Researcher: How can a nanobody grip a sheet where greasy side chains lie among charged and polar ones? The target is a DUF5666 domain-containing protein from Nitrospirota.

Target sequence: MVSRLLLLTCFLISTTASAQDGGRHVLGTVTAIDEKHIEVRTPKGAAVSVKLTKQARFKDKDNPRSTEPPAVGDRVIIEATKENKILIAREVHYSSAAKKALLAAP

Starting nanobody: QVQLQESGGGLVQAGGSLTLSCAVSGLTSSIIANGWFRQAPGKEREFVAAIFEILDLTYYTDSVKGRFTISRDNAKNTVFLQMNSLKPEDTAVYYCAARPKPDVFNPGNEGDYQYWGQGTQVTVSS

Structure prediction before any mutation:
């Protein structure tokens, strides 16, 4: 059967995901989260509060289809914008599989 | 206290591939992000790719998405840039960079990186 060149062309287009790169990022461990804010402790020990809106997206590395937010104790990277001196989350990246190791740490 | 040394640059034909390496030495445990930047003749240095220590989260400038892959080997303290489907416009000096622990960080802003290598030349011929 002839399934020649057509398959290769379609595959290349589908592998490119649109992602926003760059921009402001807040790194840390979640200390508090509710519907309006996520608070993190940064690697330097500072407390940073980031506003959550309905537009915020939650990305669990271990469950890509999930929209669940992270829990207290999760390590996160928050892609944020700054408007009127307030940080606003665009995307919050975390790993649900790694949280058990973080909770067990002294 | 952190030193970076790039290698793997050279001359390659359009459509070809190269792998750049960045050896990281010194106080490496403090580094939370690594990046690659490039500077073509007569142009400002521009962001190419970055990788974070946590989650291995990566970022790319639009012109290299799908062609370049940044990765990190923690056991060897080495950061890599795999460059595929190279184009003449990818010709530049490529620099690796590192950022120690920040409160807030913009991986695309060269001013947010503290340590820099000396650069390696990549030339893509048509």
């Amino acid at each position: 059967m002839v399934s020649r060149l057509l398959l290769l062309t379609c595959f290349l287009i589908s592998t490119t995901a649109s992602a926003q790169d760059g921009g402001r990022h807040v790194l840390g461990t979640v200390t508090a989260i509710d519907e309006k804010h996520i608070e993190v402790r940064t690697p330097k020990g500072a407390a940073v509060s980031v506003k959550l809106t309905k537009q915020a997206r939650f990305k669990d590395k271990d469950n890509p289809r999930s929209t669940e937010p992270p829990a207290v104790g999760d390590r996160v990277i928050i892609e944020a914008t700054k408007e009127n001196k307030i940080l606003i989350a665009r995307e919050v990246h975390y790993s649900s599989a790694a949280k058990k190791a973080l909770l067990a740490a002294p | 206290q952190v030193q970076l040394q790039e290698s793997g640059g050279g001359l390659v034909q359009a459509g070809g591939s190269l792998t750049l390496s960045c050896a990281v030495s010194g106080l490496t445990s403090s580094i939370i992000a690594n990046g690659w930047f490039r500077q073509a003749p007569g142009k400002e240095r521009e962001f190419v790719a970055a990788i974070f220590e946590i989650l291995d989260l990566t970022y790319y400038t639009d012109s290299v998405k799908g062609r370049f892959t940044i990765s990190r080997d923690n056991a060897k303290n080495t950061v890599f840039l795999q460059m595929n489907s190279l184009k003449p416009e990818d010709t530049a000096v490529y620099y690796c960079a590192a950022r120690p622990k920040p409160d807030v960080f913009n991986p695309g802003n060269e001013g947010d990186y503290q340590y820099w290598g000396q650069g390696t030349q990549v030339t893509v011929s048509s």

Modeller: It has to cover the hydrophobic surface while finding partners for the polar groups it buries. At the start, the binder's CDR2 lies over the target's L27, I77 and H93, while CDR3 runs past the target's H25 and reaches T42 and K44. Numbering is sequential along each chain, not an antibody scheme. All structures and binding effects here are computed estimates, and none is measured.

Researcher: With that design as the parent sequence, what happens to affinity when the binder takes L57F?

Modeller: Predicted affinity falls. L57, in CDR2, rests against the target's I77 and H93. The variant has no reliable placement, so it is only an inference that a rigid ring fits there less well.

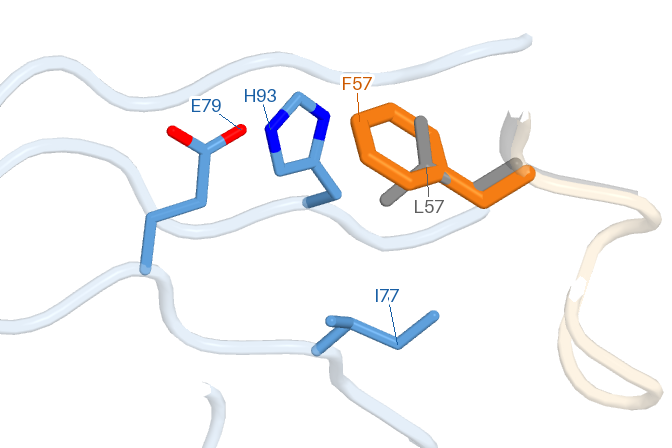
L57F overlaid on the parent's pose near I77, E79 and H93, with the old side chain gray, the new one orange and target residues blue. Throughout, dashed lines are the polar contacts of just the one model drawn; the text counts only contacts that most of the models share.

Researcher: Does I32L+L55F bind more tightly than the parent?

Modeller: No, predicted binding is essentially unchanged, so the parent stays. In CDR1, L32 touches the target's L27 just as I32 does. In CDR2, F55 adds contact with the target's R75 and V76 but loses the backbone hydrogen bond to K61, which now pairs with binder D56. Gains and losses may cancel.

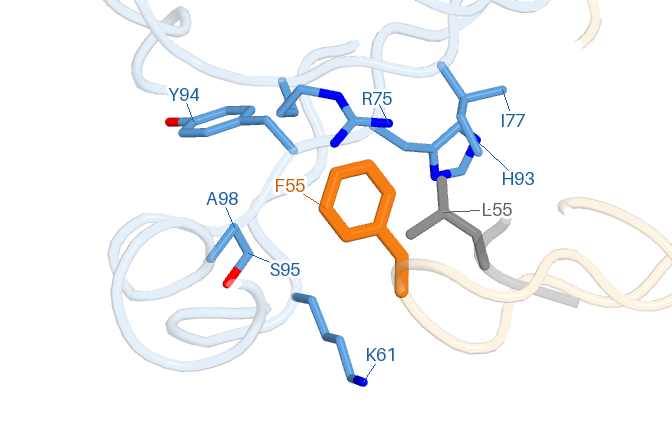
L55F beside target K61, R75, I77, H93 and Y94.

Researcher: Would I regret ordering Y59H+D103Y?

Modeller: Probably; predicted binding gets far worse. Y59, in CDR2, hydrogen-bonds to the target's H25 and E79, while D103, in CDR3, hydrogen-bonds to T42 and lies against K44. Both polar anchors change together, and no dependable pose emerges to apportion blame.

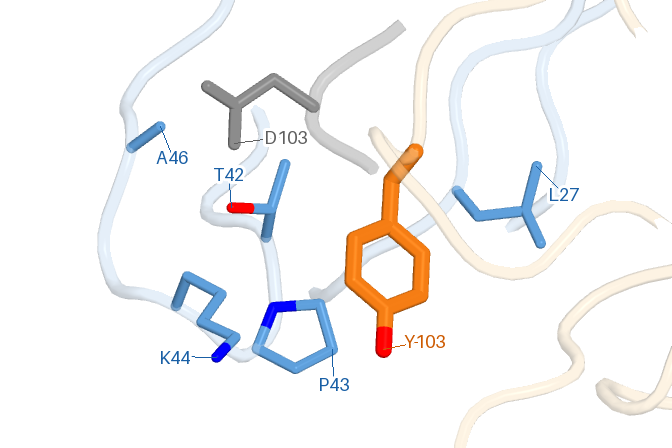
D103Y near target T42, P43 and K44.

Researcher: Should K101N+V104G bind worse than the parent?

Modeller: Yes, it is predicted to be worse. These CDR3 residues cover the target, K101 at P43 and V104 at R24 and V26. The variant's position is uncertain, but both swaps remove hydrocarbon surface, and glycine may also loosen the loop.

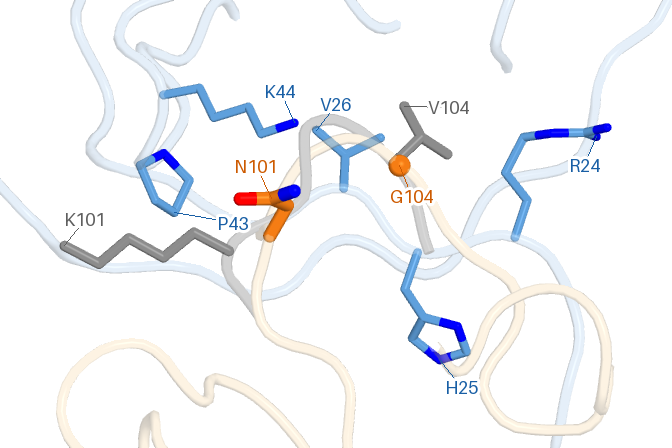
K101N+V104G overlaid on the parent's pose near target R24, V26 and P43.

Researcher: After E53D, how well does the binder bind?

Modeller: Far less well, by prediction. E53, in CDR2, forms a salt bridge with the target's R75. Aspartate keeps the charge but is one carbon shorter, so reach probably matters, though no trustworthy complex confirms that.

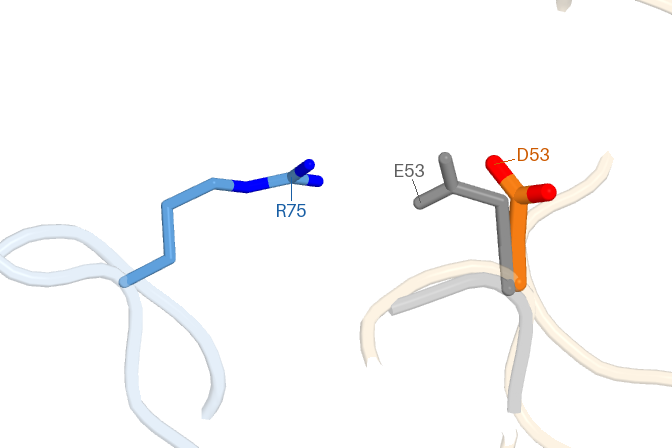
E53D overlaid on the parent's pose beside target R75.

Researcher: How would binding shift with P107T?

Modeller: It is expected to weaken. P107 sets its ring against the target's H25 and restrains the CDR3 backbone. Threonine may do both jobs less well, although its placement is unresolved.

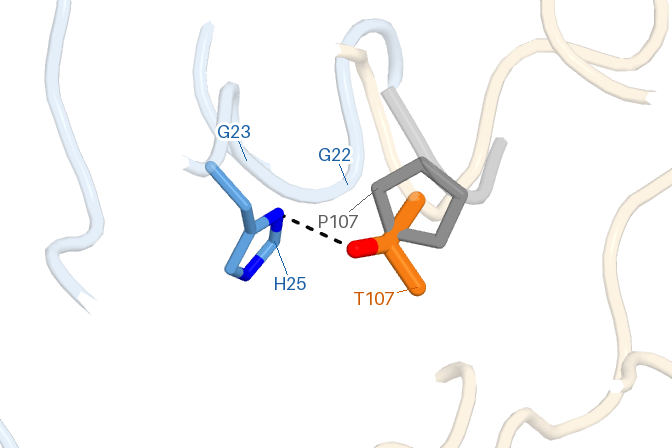
P107T near target G22, G23 and H25.

Researcher: What does L55I do to affinity?

Modeller: Computed affinity falls, and the pose becomes doubtful. L55 nestles among the target's I77, H93, Y94 and S95, with a backbone hydrogen bond to K61. Since phenylalanine is tolerated alongside I32L, the trouble may be isoleucine's branching next to the backbone.

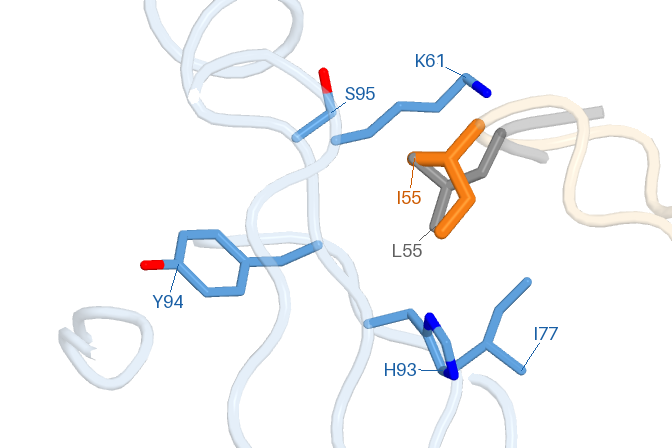
L55I among target K61, I77, H93, Y94 and S95.

Researcher: Is E53N+D103E a tighter binder?

Modeller: No, predicted binding is far weaker, with no settled pose. Asparagine removes the charge facing the target's R75, and glutamate lengthens the acid that meets T42. Either could be responsible.

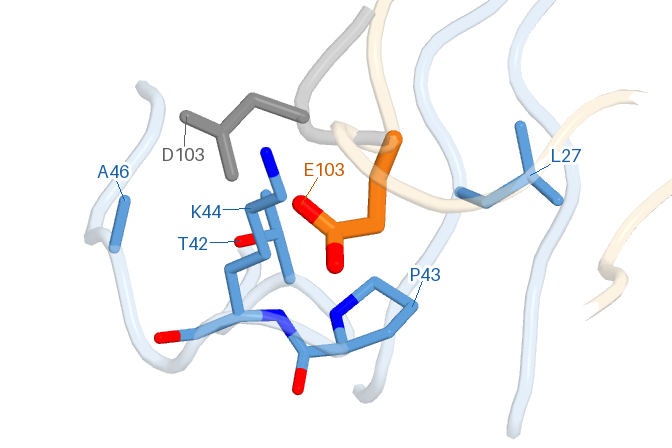
D103E overlaid on the parent's pose near target T42, K44 and A46.

Researcher: Is D103Y+N106G an order I'd regret?

Modeller: Probably; it is modelled as far worse and cannot be placed with confidence. Tyrosine replaces the small acid beside the target's T42 and K44, and glycine removes the CDR3 side chain that hydrogen-bonds to the target's G23 backbone. Their separate costs are unknown.

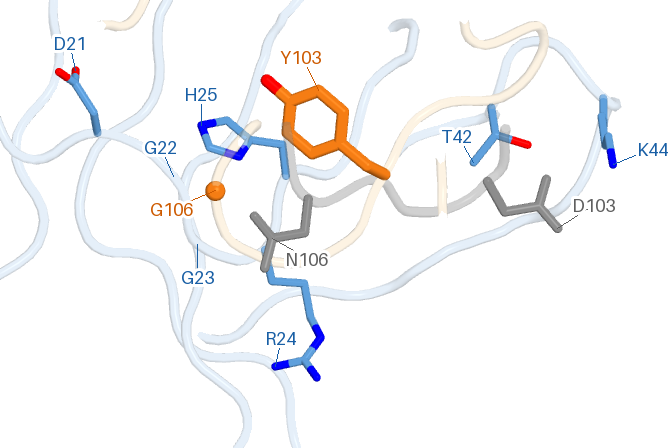
D103Y+N106G overlaid on the parent's pose near target G23, T42 and K44.

Researcher: Should I expect Y59F to bind worse than the parent?

Modeller: Yes, the prediction is worse. Phenylalanine keeps the ring but lacks the hydroxyl for hydrogen bonding to the target's H25 and E79. The pose is unclear, but this single swap suggests that the hydroxyl contributes.

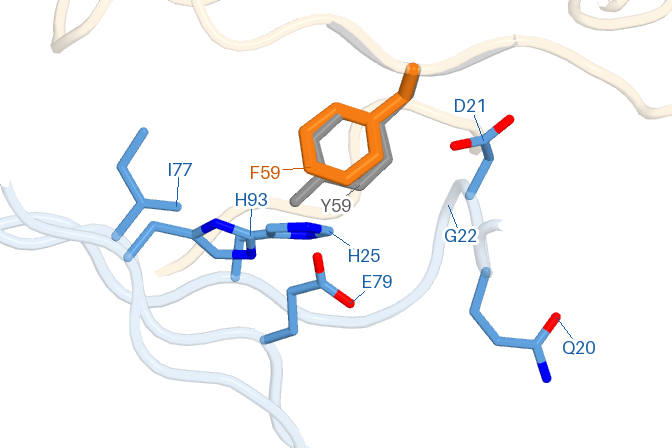
Y59F overlaid on the parent's pose near target D21, H25 and E79.

Researcher: How well does it bind after D103M?

Modeller: Much less well, the prediction says, and without a credible pose. Methionine offers neither a good hydrogen-bond partner for the target's T42 nor a negative charge near K44. This swap stands alone, so position 103 itself appears sensitive.

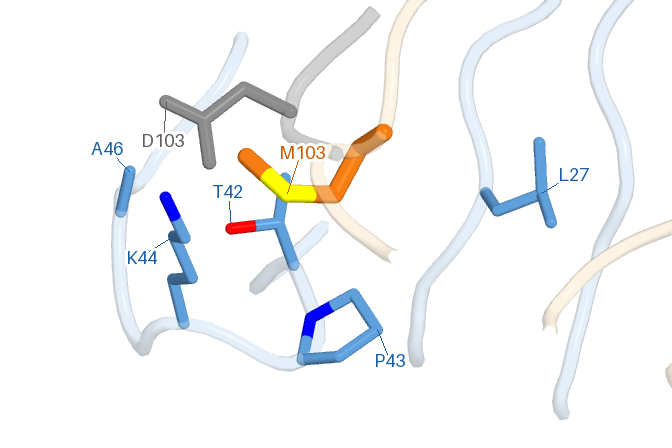
D103M near target T42, K44 and A46.

Researcher: Which way would Y59H+D103V move binding?

Modeller: It is predicted to weaken sharply. Histidine may be too short to span the target's H25 and E79, and valine's side chain cannot hydrogen-bond to T42. With the complex unresolved, both remain inferences.

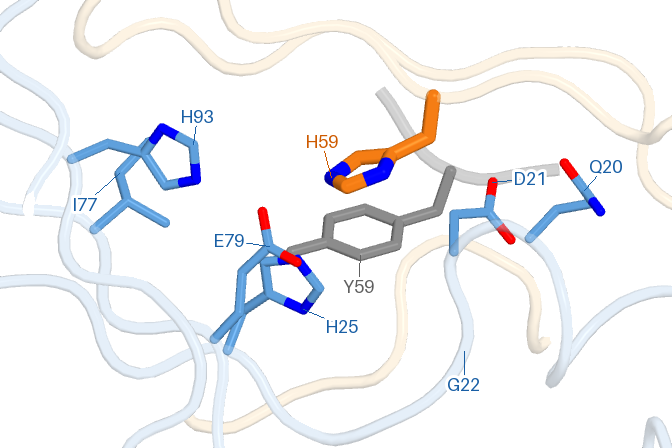
Y59H near target D21, H25 and E79.

Researcher: What happens to affinity with I54F?

Modeller: Predicted affinity rises. In CDR2, I54 touches the target's R75 and I77, and F54 keeps both while reaching V76. The broad ring probably covers this strand better, even though binder Y59 loses some packing against the target's E79. This variant becomes the parent sequence.

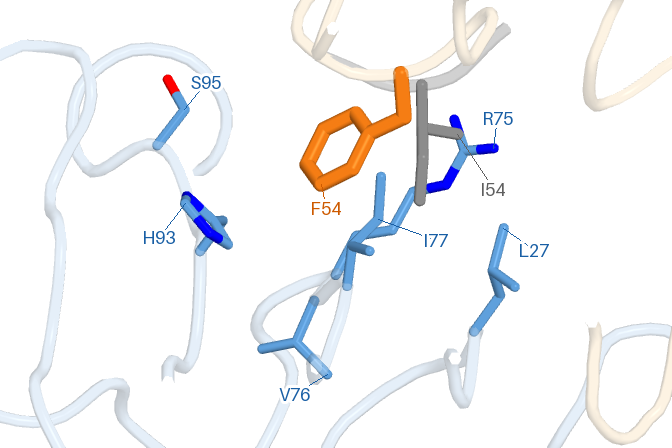
I54F beside target R75, V76 and I77.

Researcher: Does L55D+D103W bind more tightly than this new parent?

Modeller: No, computed binding is far weaker, and no firm pose appears. Aspartate puts a charge where leucine lies against the target's H93 and Y94, while tryptophan replaces the small acid at T42 with a bulky ring. Both look mismatched, but they are not separated here.

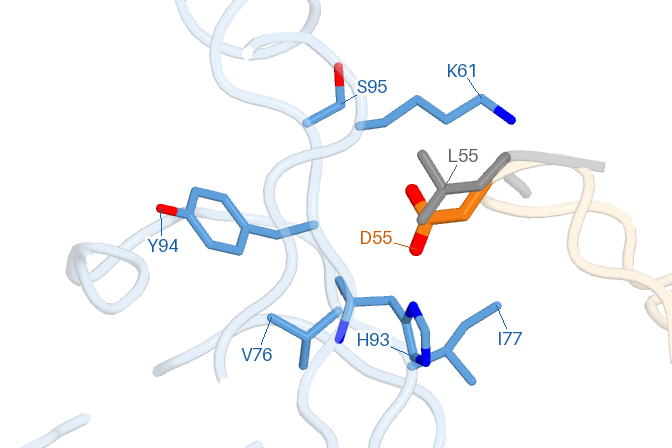
L55D overlaid on the parent's pose near target K61, H93 and Y94.

Researcher: Would I regret ordering D103E alone?

Modeller: Probably; predicted binding gets worse. E103 still touches the target's T42 but loses the hydrogen bond and trades K44 for A46. Binder R99 is no longer near the like-charged target K44, yet that does not compensate. The acid's length seems to matter as well as its charge.

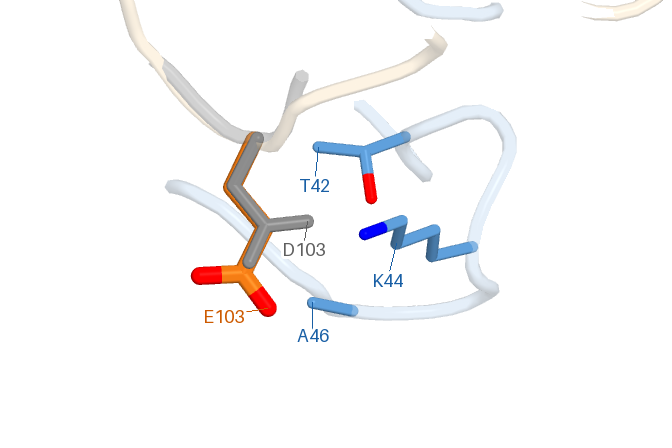
D103E beside target T42, K44 and A46.

Researcher: Should E53N+D103V bind worse than the parent?

Modeller: Yes, far worse by prediction. The salt bridge to the target's R75 is gone, and N53 finds no lasting partner. V103 only grazes T42 and nearby residues, without the hydrogen bond. Binder L55 gains contact with the target's I77, apparently too little to offset losing both acids.

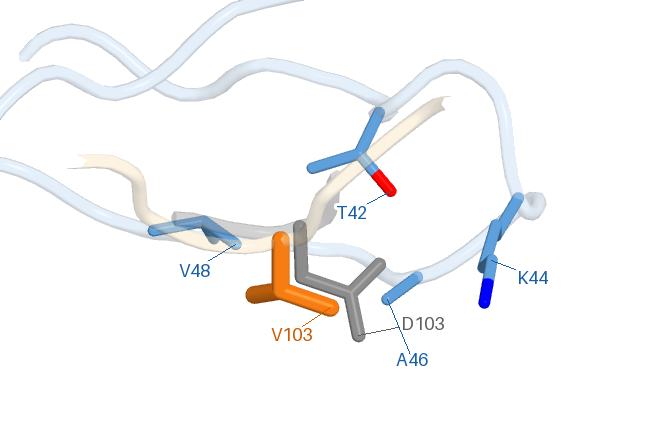
D103V near target T42, K44 and V48.

Researcher: How does binding look after E53R+F54I?

Modeller: It is expected to be far poorer, with no convincing pose. F54I gives back the ring's extra coverage of the target's V76. E53R sets a positive charge opposite the target's R75, plausibly turning attraction into repulsion.

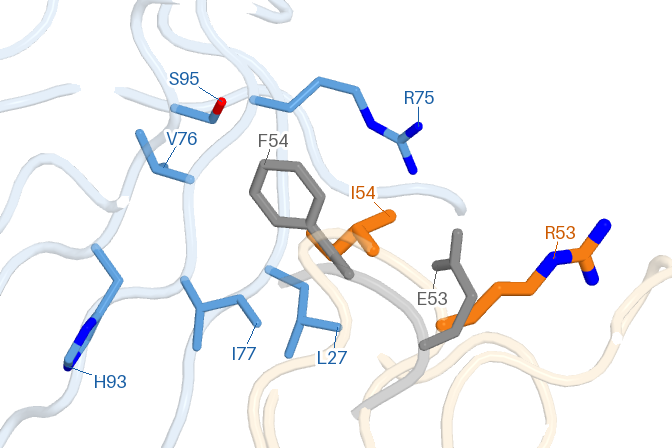
E53R+F54I near target R75, V76 and I77.

Researcher: How would binding shift with L55I+F105A?

Modeller: It would weaken greatly, according to the prediction, and the placement is uncertain. L55I is already unfavorable alone in the starting design. F105, in CDR3, bonds backbone to backbone with the target's H25, which alanine could also do, so that contact doesn't explain any extra cost. The ring might support the loop's shape.

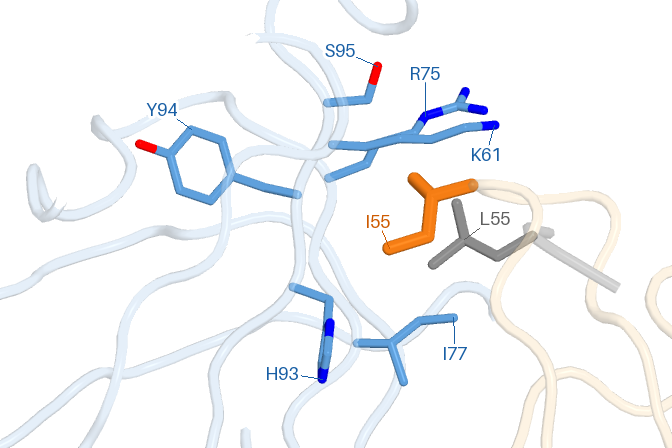
L55I near target K61, H93, Y94 and S95.

Researcher: What happens to affinity with F52Y+F54Y?

Modeller: Predicted affinity rises, and both CDR2 swaps are kept. Y52 still covers the target's H25, L27 and I77 and adds a hydrogen bond to H25, while binder Y59 gives up its own bond to that histidine. Y54 retains the phenylalanine's contacts, reaches the target's Y94, and hydrogen-bonds to the backbone of R75 and S95. Both new hydroxyls find partners, but neither can be credited alone.

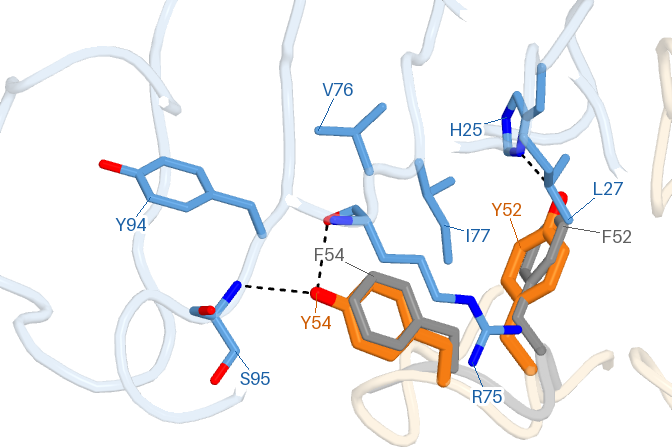
F52Y+F54Y beside target H25, L27, R75, I77, Y94 and S95.

Researcher: Which design comes out best overall?

Modeller: That one, which amounts to F52Y+I54Y on the starting sequence. It is predicted to bind far better than the start, though its modelled interface carries only moderate confidence.

Final nanobody: QVQLQESGGGLVQAGGSLTLSCAVSGLTSSIIANGWFRQAPGKEREFVAAIYEYLDLTYYTDSVKGRFTISRDNAKNTVFLQMNSLKPEDTAVYYCAARPKPDVFNPGNEGDYQYWGQGTQVTVSS

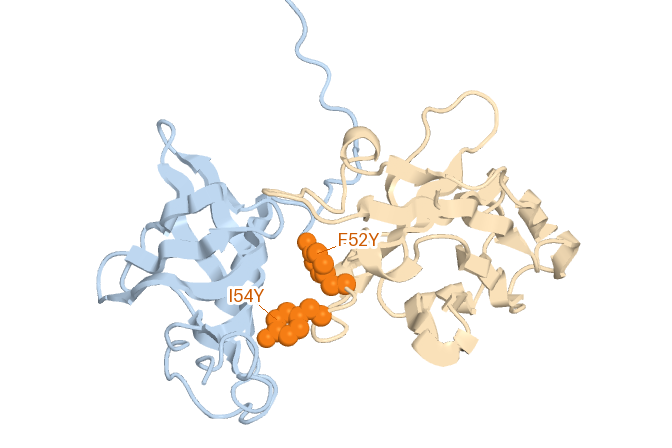
The whole final complex, with the target pale blue, the binder pale orange and the side chains that differ from the start as orange spheres.

Researcher: So what does this target want from a binder?

Modeller: The predictions favor aromatic coverage of the target's L27 and R75 to I77, held between precisely sized acids. On the binder, that means a ring at 54, best as tyrosine together with Y52, glutamate at 53 for the target's R75, and aspartate at 103 for its T42 and K44. They also favor keeping the Y59 hydroxyl for the target's E79, leucine at 55 and 57 around its H93, and proline at 107 against its H25.

They disfavor changing either acid's length or charge, isoleucine at 55 and phenylalanine at 57. Trimming the binder's K101, V104, F105 or N106 also looks risky, though that evidence comes only from paired swaps.